The target is a plasmid stabilization protein from Geoalkalibacter subterraneus, possibly a single domain of it, and the binder is an antibody Fv.

Target sequence: MAHRIVWSPQALSDVEGIAEYIEQDSPFYARTVVARIVAATRNLVQFPMTGRVVPEMRDFAFREVFAFNYRIIYQVEETVVTIVAVVHGKRLLDTGCDE

Starting Fv: VH: QVQLQESGPGLVKPSETLSLTCTVSGGSISSSDYEWGWIRQPPGKGLEWIGSILDSGITFYNPSLKSRVTISVDTSKNQFSLKMNSMTAADTAVYYCARVDEYSIRSRGGQVYFYKVYWGQGTLVTVSS VL: QSALTQPPSVSGAPGQRVAISCTGSSANNRVFRRIHWYQQLPRTAPKLLIYGNSNRASGVPDRFSGSQSGTSASLVITGLQPEDEADYFCQSWELLQLAYVFGTGTKVTVL

Computed backbone of the complex, before any changes:
């Protein structure tokens, strides 16, 4: 069965912030980056398990795929893939799970 | 001064493919970062963006039209083109080509954002049996 | 239907102020970047008036102004003139749809 893609409020804010940051130097490149991010999430409709488990998190329910240097963090449920966050690849997630 | 001119058939039969070309003069397609777009307007109705191609070769298409639209650039002829398959009466419209100049510069005095659009004259395409 | 909704028409007498709203859908996944405004006279290509929410395009009189708040944007014409009778369209980039969207259009009538 194909999954439905849902964007969390945090993930929406992440993408908008990425676009806004890049637009300060190149509006056209900002659109290219967002296009790559969106394309990567569309592949999850058919292949939700293609991403790897997020390595710095203790909770293995979270998976990730990449677009350029951005990590697209998502969680697979029965019929839904939820995009949870989109973060720059040099940035470790602030998980609070390091204990 | 850059000028854009649409060319192609004014009449297309249902189910056939529309091919339009936009010829650019007074500037080069390959000389700067521009967006090259197609917009249409059915008679007496609103504007609908069809799609764009950036100088990098990246394309963006209206999701409702994406399955039947292709936009391409021919830098040797200083032209860009629209191909739209499976035409129906609902596709009857004036078709415009356009160039978008869009950039942002960050400086010590703040950010400067610029946006300008150069439109073609428009060409009416009628889809009729 | 368009994701950017405008009133079908507005009217005013010469010298009056008119405002045209441009309202985005409230759906969660709909994020709009930068509002542009166009004027379209009969049988002509649209002309850019306002870009990037509030910047006036070159040669546009200062009686035209734009603003944005939340999911809504507004074009204001003060000191309405007979030549302002035209169709007006907003336009924006929809972030996740990777698409430009034009507003539904507003006819301004000068009484």
């Amino acid at each position: 069965m194909a999954h439905r893609i849902v964007w969390s409020p945090q993930a929406l804010s992440d993408v908008e912030g990425i676009a806004e940051y890049i637009e300060q130097d190149s509006p056209f490149y900002a659109r290219t980056v967002v296009a790559r991010i969106v394309a990567a999430t569309r592949n999850l409709v058919q292949f939700p398990m293609t991403g790897r488990v997020v390595p710095e998190m203790r909770d293995f329910a979270f998976r990730e795929v990449f677009a350029f240097n951005y990590r697209i963090i998502y969680q697979v449920e029965e019929t839904v893939v939820t995009i949870v966050a989109v973060v720059h690849g040099k940035r470790l997630l602030d998980t609070g799970c390091d204990e | 001064q850059v000028q854009l001119q649409e060319s192609g058939p004014g009449l297309v039969k249902p189910s056939e493919t529309l091919s339009l070309t936009c010829t650019v003069s007074g500037g080069s397609i390959s000389s700067s970062d521009y967006e090259w777009g197609w917009i249409r307007q059915p008679p007496g109705k609103g504007l609908e963006w069809i799609g764009s191609i950036l100088d990098s070769g990246i394309t963006f298409y209206n999701p409702s039209l994406k399955s039947r639209v292709t936009i391409s650039v021919d830098t040797s002829k200083n032209q860009f083109s629209l191909k739209m398959n499976s035409m129906t009466a609902a596709d009857t419209a004036v078709y415009y080509c356009a160039r978008v100049d869009e950039y942002s510069i960050r400086s010590r005095g703040g950010q400067v954002y610029f946006y300008k659009v150069y439109w073609g004259q428009g060409t009416l395409v009628t889809v009729s049996s | 239907q368009s994701a950017l909704t405008q009133p079908p028409s507005v009217s005013g007498a010469p010298g009056q102020r008119v405002a045209i709203s441009c309202t985005g859908s409230s759906a969660n996944n709909r994020v709009f970047r930068r509002i542009h405004w166009y004027q379209q006279l009969p049988r002509t290509a649209p002309k850019l008036l306002i870009y990037g929410n509030s910047n006036r395009a070159s040669g546009v009189p200062d009686r035209f102004s734009g603003s944005q708040s939340g999911t809504s944007a507004s074009l204001v014409i003060t000191g309405l003139q007979p030549e302002d009778e035209a169709d007006y369209f907003c336009q924006s980039w929809e972030l996740l749809q990777l698409a430009y969207v034009f507003g539904t259009g507003t006819k301004v009538t000068v009484l």

The site is a mostly helical surface running from Leu12 to Arg42, plus a strand from Ile5 to Trp7. Target residues have no prefix, while H: and L: mark the binder's heavy and light chains, each numbered sequentially. The structures here are computed, so every effect on binding is a prediction rather than a measurement. Each variant is compared with the baseline, the best design up to that point.

## Variant 1: H:Arg106Glu

With H:Arg106Glu in CDR-H3, predicted affinity falls. The arginine hydrogen-bonds to Gln24 and lies against it, whereas glutamate finds no lasting partner. A shorter, negative side chain probably suits this area poorly, since Glu20 and Glu23 are on the same stretch of helix.

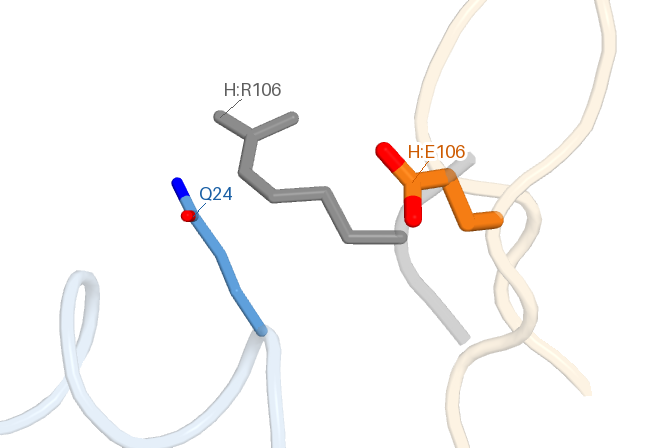
H:Arg106Glu beside Gln24, with the old side chain in gray, the new one in orange and the target in blue. Dashes in these pictures mark polar contacts in a single prediction; some don't hold up in repeat predictions, and the text doesn't count them.

## Variant 2: H:Ser104Asn and L:Leu98Met

Combining H:Ser104Asn in CDR-H3 with L:Leu98Met in CDR-L3 is predicted to weaken binding. Serine hydrogen-bonds to the Gln24 backbone and rests on Gln24 and Pro27; asparagine bonds to the Glu23 backbone instead and loses that packing. Methionine keeps the leucine's contacts with Ala35 and Val38 but misses Val34. Either loss could be responsible.

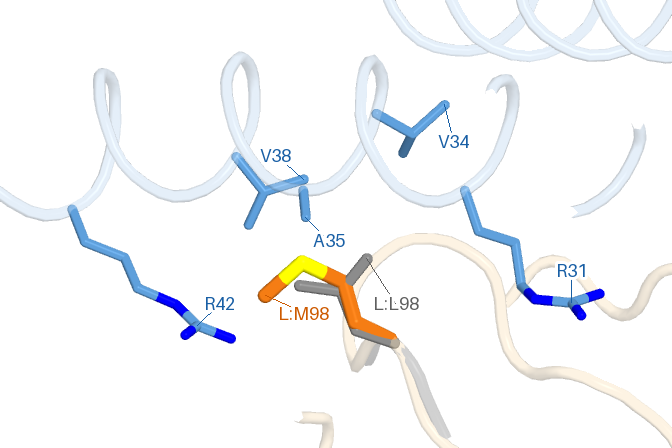
L:Leu98Met with Val34, Ala35 and Val38, flanked by Arg31 and Arg42.

## Variant 3: H:Glu35Tyr

Predicted affinity falls sharply for H:Glu35Tyr in CDR-H1. Both side chains pack against Phe28, but only glutamate forms a salt bridge with Arg31. Losing that charge partner is the likely cost.

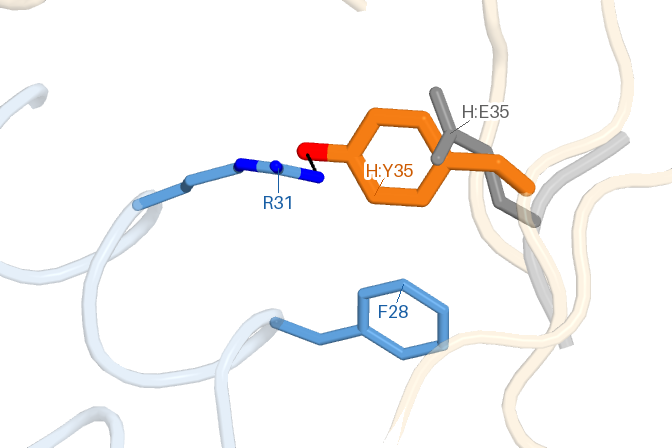
H:Glu35Tyr next to Phe28 and Arg31.

## Variant 4: L:Trp93Gln

L:Trp93Gln, in CDR-L3, is predicted to weaken binding. Glutamine still touches Arg31, but has no broad aromatic face to lay against it. Some light-chain contacts appear elsewhere, while the salt bridge from H:Glu102 to Arg31 disappears. The tryptophan may help hold the arginine among its partners.

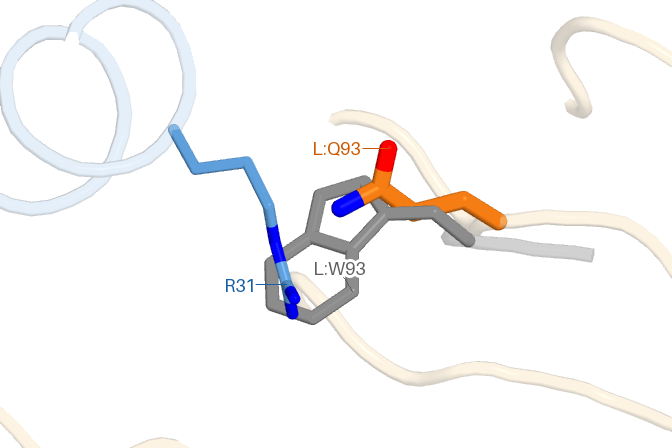
L:Trp93Gln against Arg31.

## Variant 5: L:Gln97Leu

The CDR-L3 mutation L:Gln97Leu leaves predicted affinity about level, and the baseline stays. Neither residue makes sustained contact with the target, so the added hydrophobic surface presumably has nothing to bury against.

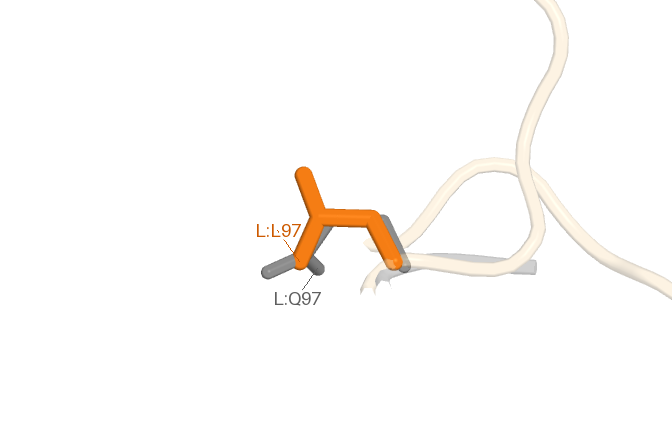
L:Gln97Leu, with no target residue near enough to draw.

## Variant 6: H:Ile58Leu

Predicted affinity is essentially unchanged by H:Ile58Leu in CDR-H2, and the mutation is not kept. Isoleucine only grazes Thr32, while leucine settles against it. The two are alike in size and chemistry, and the closer fit seems to add little.

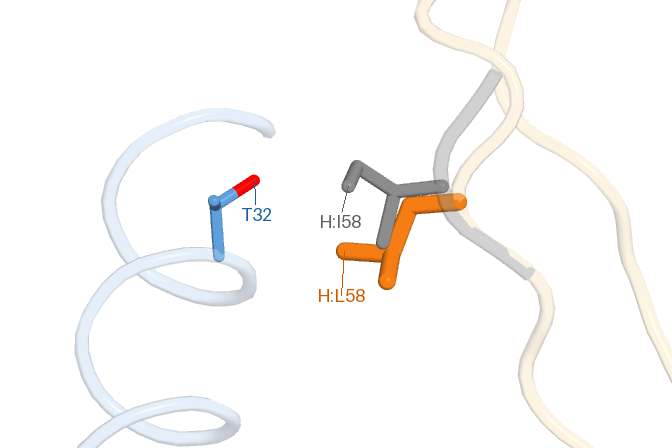
H:Ile58Leu beside Thr32.

## Variant 7: L:Asn29Lys and L:Tyr100Arg

When L:Asn29Lys in CDR-L1 is paired with L:Tyr100Arg in CDR-L3, predicted affinity falls. Lysine gives up the asparagine's packing on Trp7, and the tyrosine's hydrogen bond to Arg31 is replaced by a nearby positive charge. CDR-L1 also changes partners: L:Arg30 gains a salt bridge to Glu16 as L:Arg33 loses its bridge to Glu23. Repulsion from Arg31 is plausible, but the mutations cannot be separated.

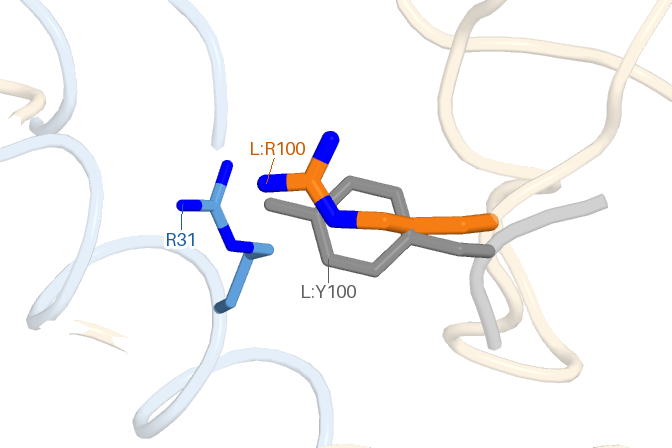
L:Tyr100Arg near Arg31.

## Variant 8: H:Arg106Val

Back in CDR-H3, H:Arg106Val is predicted to weaken binding. Valine preserves packing on Gln24, but its side chain cannot hydrogen-bond. Together with the glutamate result, this suggests that the arginine's reach, hydrogen bond or positive charge is useful in this baseline.

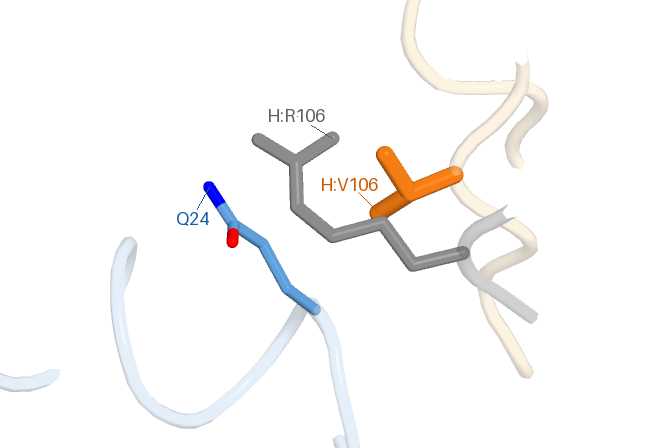
H:Arg106Val beside Gln24.

## Variant 9: L:Arg33Lys

Predicted affinity falls with L:Arg33Lys in CDR-L1. Arginine lies along Glu16 and forms salt bridges with Glu16 and Glu23, whereas lysine just brushes Glu16 and Glu20. The charge is the same, so arginine's length and broad guanidinium group are probably what let it span the acidic patch.

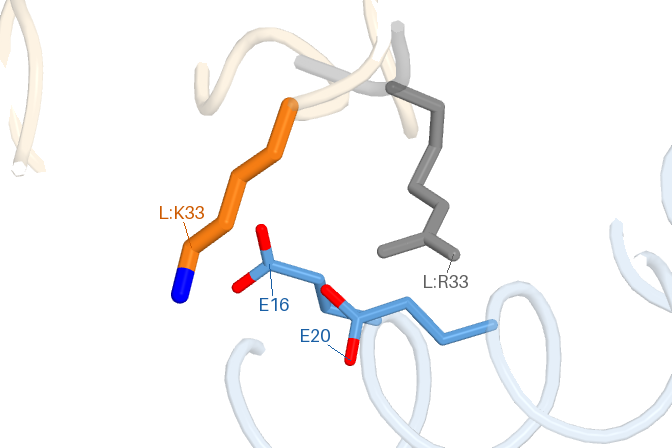
L:Arg33Lys with Glu16 and Glu20, the old binder laid onto the new pose.

## Variant 10: L:Leu95Val

L:Leu95Val in CDR-L3 is predicted to weaken binding greatly. Leucine nestles against Val15, Glu16 and Val34, while valine, a carbon shorter, scarcely reaches Val15 and Val34. It likely leaves a hydrophobic recess underfilled.

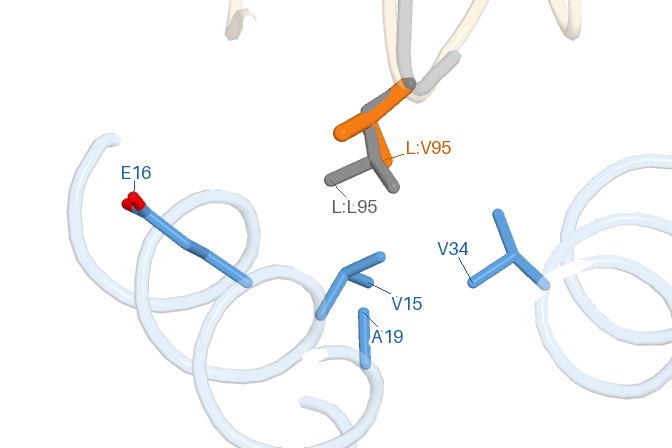
L:Leu95Val among Val15, Glu16, Ala19 and Val34.

## Variant 11: H:Phe60Leu

In CDR-H2, H:Phe60Leu makes predicted affinity fall. The ring covers Arg31 and Ala35, but leucine keeps only a glancing contact with Ala35. Neighbors find new partners, with H:Leu54 switching from Phe28 to Arg31, yet this apparently does not replace the flat aromatic surface.

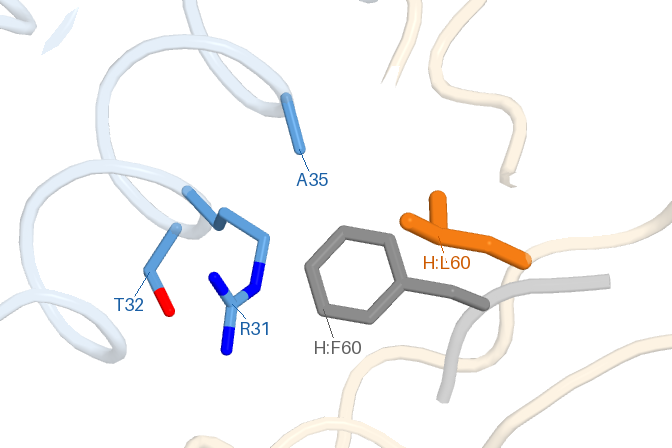
H:Phe60Leu with Arg31, Thr32 and Ala35.

## Variant 12: H:Glu35Trp

H:Glu35Trp in CDR-H1 brings a steep fall in predicted affinity. Tryptophan packs against both Phe28 and Arg31, but the salt bridge is gone and H:Glu102 slips off Phe28. As with tyrosine, an aromatic ring seems a poor substitute for a compact acid here.

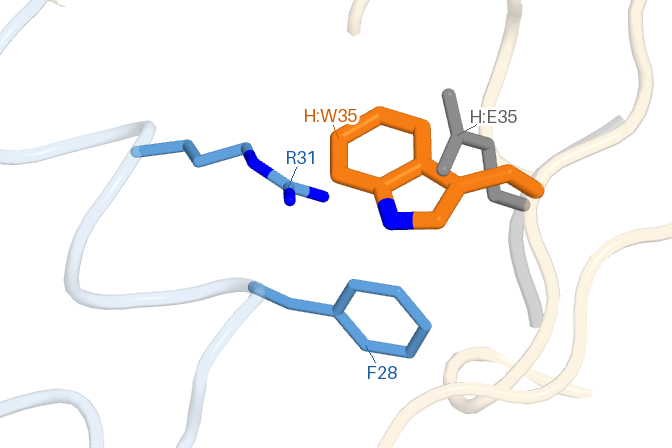
H:Glu35Trp next to Phe28 and Arg31.

## Variant 13: H:Ser104Tyr

Predicted affinity rises with H:Ser104Tyr in CDR-H3, and this becomes the baseline. Where serine bonds to the Gln24 backbone and touches Gln24 and Pro27, tyrosine hydrogen-bonds to Glu23 and packs along Glu23 and Gln24. A ring carrying a hydroxyl can both cover these long polar side chains and bond to them. That appears to outweigh losing the H:Arg106 hydrogen bond to Gln24 and the H:Asp33 contact with Phe28.

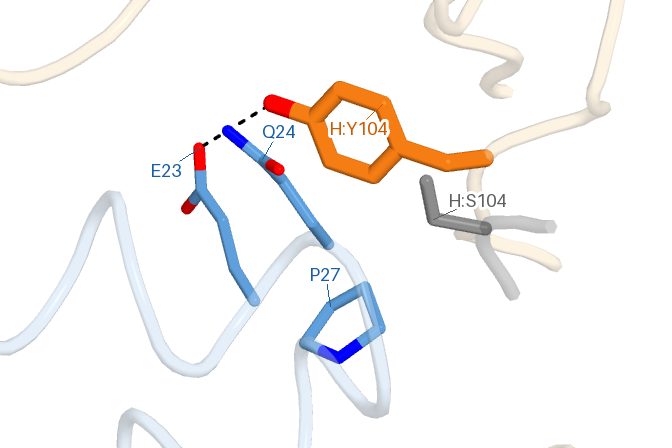
H:Ser104Tyr with Glu23, Gln24 and Pro27.

## Variant 14: L:Asn29Gly and L:Ile35Met

Together, the CDR-L1 mutations L:Asn29Gly and L:Ile35Met are predicted to strengthen binding, and both carry forward. In the baseline L:Asn29 now only skims Trp7, and glycine similarly skims Trp7 and Leu12. Neither residue at L:35 engages the target.

The contact changes lie mostly elsewhere. L:Asn28 packs onto Val6 and Trp7, L:Leu96 leaves Leu12 and takes over Val38 from L:Leu98, and the framework's H:Lys66 is no longer near the like-charged Arg42. Glycine's flexibility might let the loop settle on the strand, but neither mutation can be credited alone.

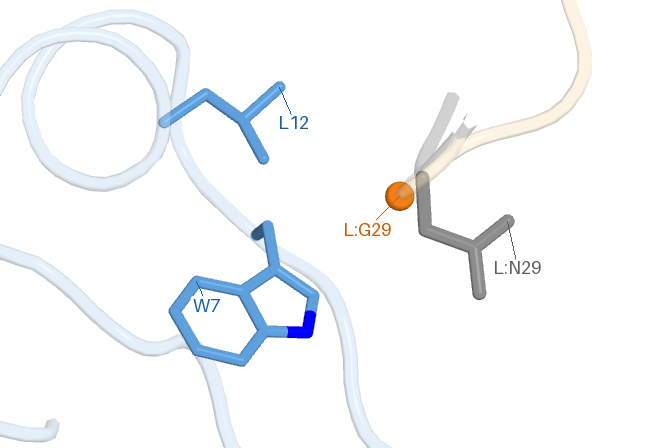
L:Asn29Gly near Trp7 and Leu12.

## Variant 15: H:Gln111Tyr

H:Gln111Tyr in CDR-H3 is predicted to weaken binding. Glutamine is by now only lightly in touch with Gln24, and tyrosine packs against it. The contacts do not explain why the closer approach fares worse.

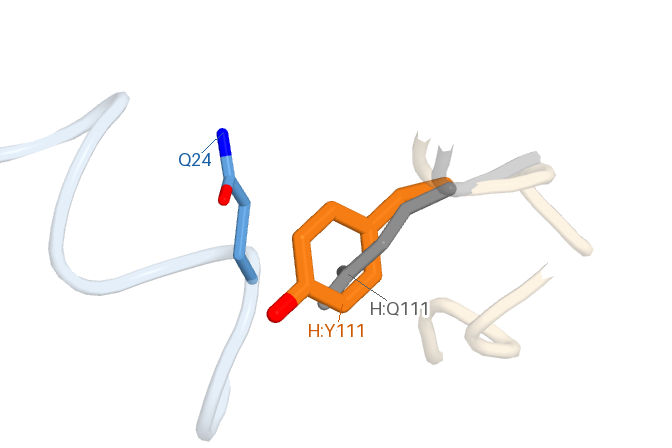
H:Gln111Tyr beside Gln24.

## Variant 16: L:Leu96Met and L:Tyr100Ile

Predicted affinity falls a long way with L:Leu96Met and L:Tyr100Ile, both in CDR-L3. Methionine retains Trp7 and Val15 and trades Val38 for Leu12. Isoleucine hardly meets Arg31 and cannot make the tyrosine's hydrogen bond. L:Asn28 also loses its packing on the strand and its hydrogen bond to the Trp7 backbone, and H:Lys66 returns toward Arg42. The blame cannot be assigned to one mutation.

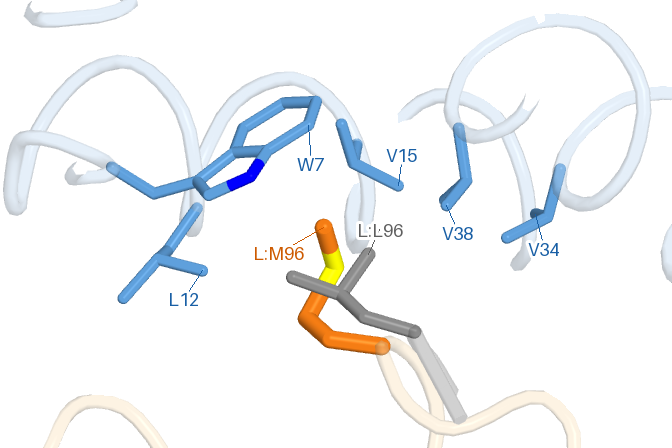
L:Leu96Met among Trp7, Leu12, Val15, Val34 and Val38.

## Variant 17: L:Val31Phe and L:Leu95Phe

L:Val31Phe in CDR-L1 plus L:Leu95Phe in CDR-L3 is predicted to weaken binding severely. Valine rests on Leu12 and Glu16, but its replacement makes no stable contact. At L:95, phenylalanine keeps Val34 and loses Val15 and Glu16. Again L:Asn28 leaves the strand and H:Lys66 nears Arg42. One or both rings may be too bulky for this surface.

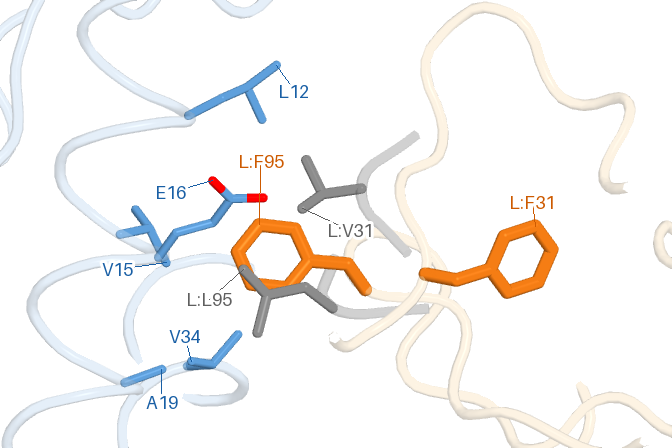
L:Leu95Phe and L:Val31Phe with Leu12, Val15, Glu16, Ala19 and Val34.

## Variant 18: L:Leu96Ile

With L:Leu96Ile in CDR-L3, predicted affinity rises, and the mutation is kept. Isoleucine holds on to Trp7 and Val38 and contacts Leu12 in place of Val15, while L:Leu98 regains Val38. Size and hydrophobicity are unchanged, so branching nearer the backbone probably fits this patch better and accommodates the neighboring leucine.

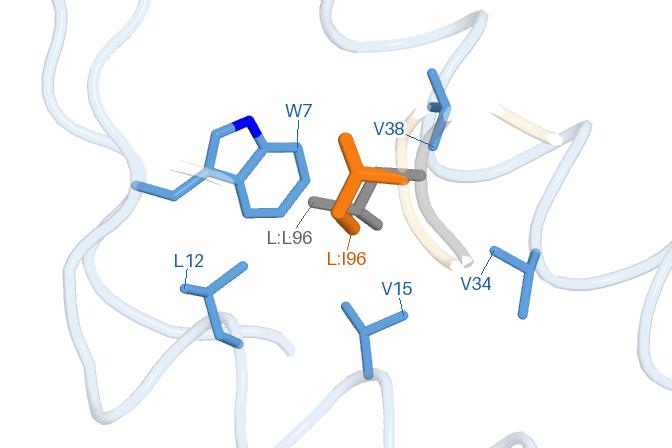
L:Leu96Ile among Trp7, Leu12, Val15, Val34 and Val38.

## The resulting design

The best design carries H:Ser104Tyr, L:Asn29Gly, L:Ile35Met and L:Leu96Ile. Its predicted affinity is far above that of the starting Fv, and its interface is modeled with confidence.

Final Fv: VH: QVQLQESGPGLVKPSETLSLTCTVSGGSISSSDYEWGWIRQPPGKGLEWIGSILDSGITFYNPSLKSRVTISVDTSKNQFSLKMNSMTAADTAVYYCARVDEYYIRSRGGQVYFYKVYWGQGTLVTVSS VL: QSALTQPPSVSGAPGQRVAISCTGSSANGRVFRRMHWYQQLPRTAPKLLIYGNSNRASGVPDRFSGSQSGTSASLVITGLQPEDEADYFCQSWELIQLAYVFGTGTKVTVL

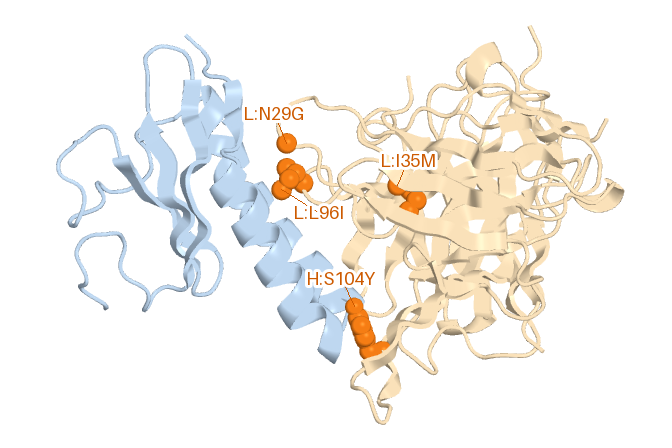
The final complex, with the target in pale blue, the binder in pale orange and the side chains that differ from the start as orange spheres.

## What this target wants

Around Arg31, the predictions favor acids and aromatics working together. H:Glu35 and H:Glu102 supply salt bridges and also pack on Phe28, H:Phe60 and L:Trp93 supply flat surfaces, and L:Tyr100 adds a hydrogen bond.

The hydrophobic patch of Trp7, Leu12, Val15, Val34, Ala35 and Val38 favors closely fitted aliphatic side chains: L:Leu95, L:Ile96 and L:Leu98, with L:Val31 alongside. L:Asn28 lies against the adjoining strand and bonds to its backbone.

The acidic stretch of Glu16, Glu20 and Glu23 favors arginine at L:33, supported by L:Arg34, and a hydrogen-bonding ring at H:104. Arginine is also preferred at H:106, although that comparison predates H:Tyr104.

The predictions argue against replacing H:Glu35 with an aromatic, shortening L:Leu95, removing the rings at H:60 or L:93, using lysine at L:33, or putting tyrosine at H:111. Less certainly, because the evidence comes from paired mutations, they discourage replacing L:Tyr100 or adding bulk at L:31 and L:95.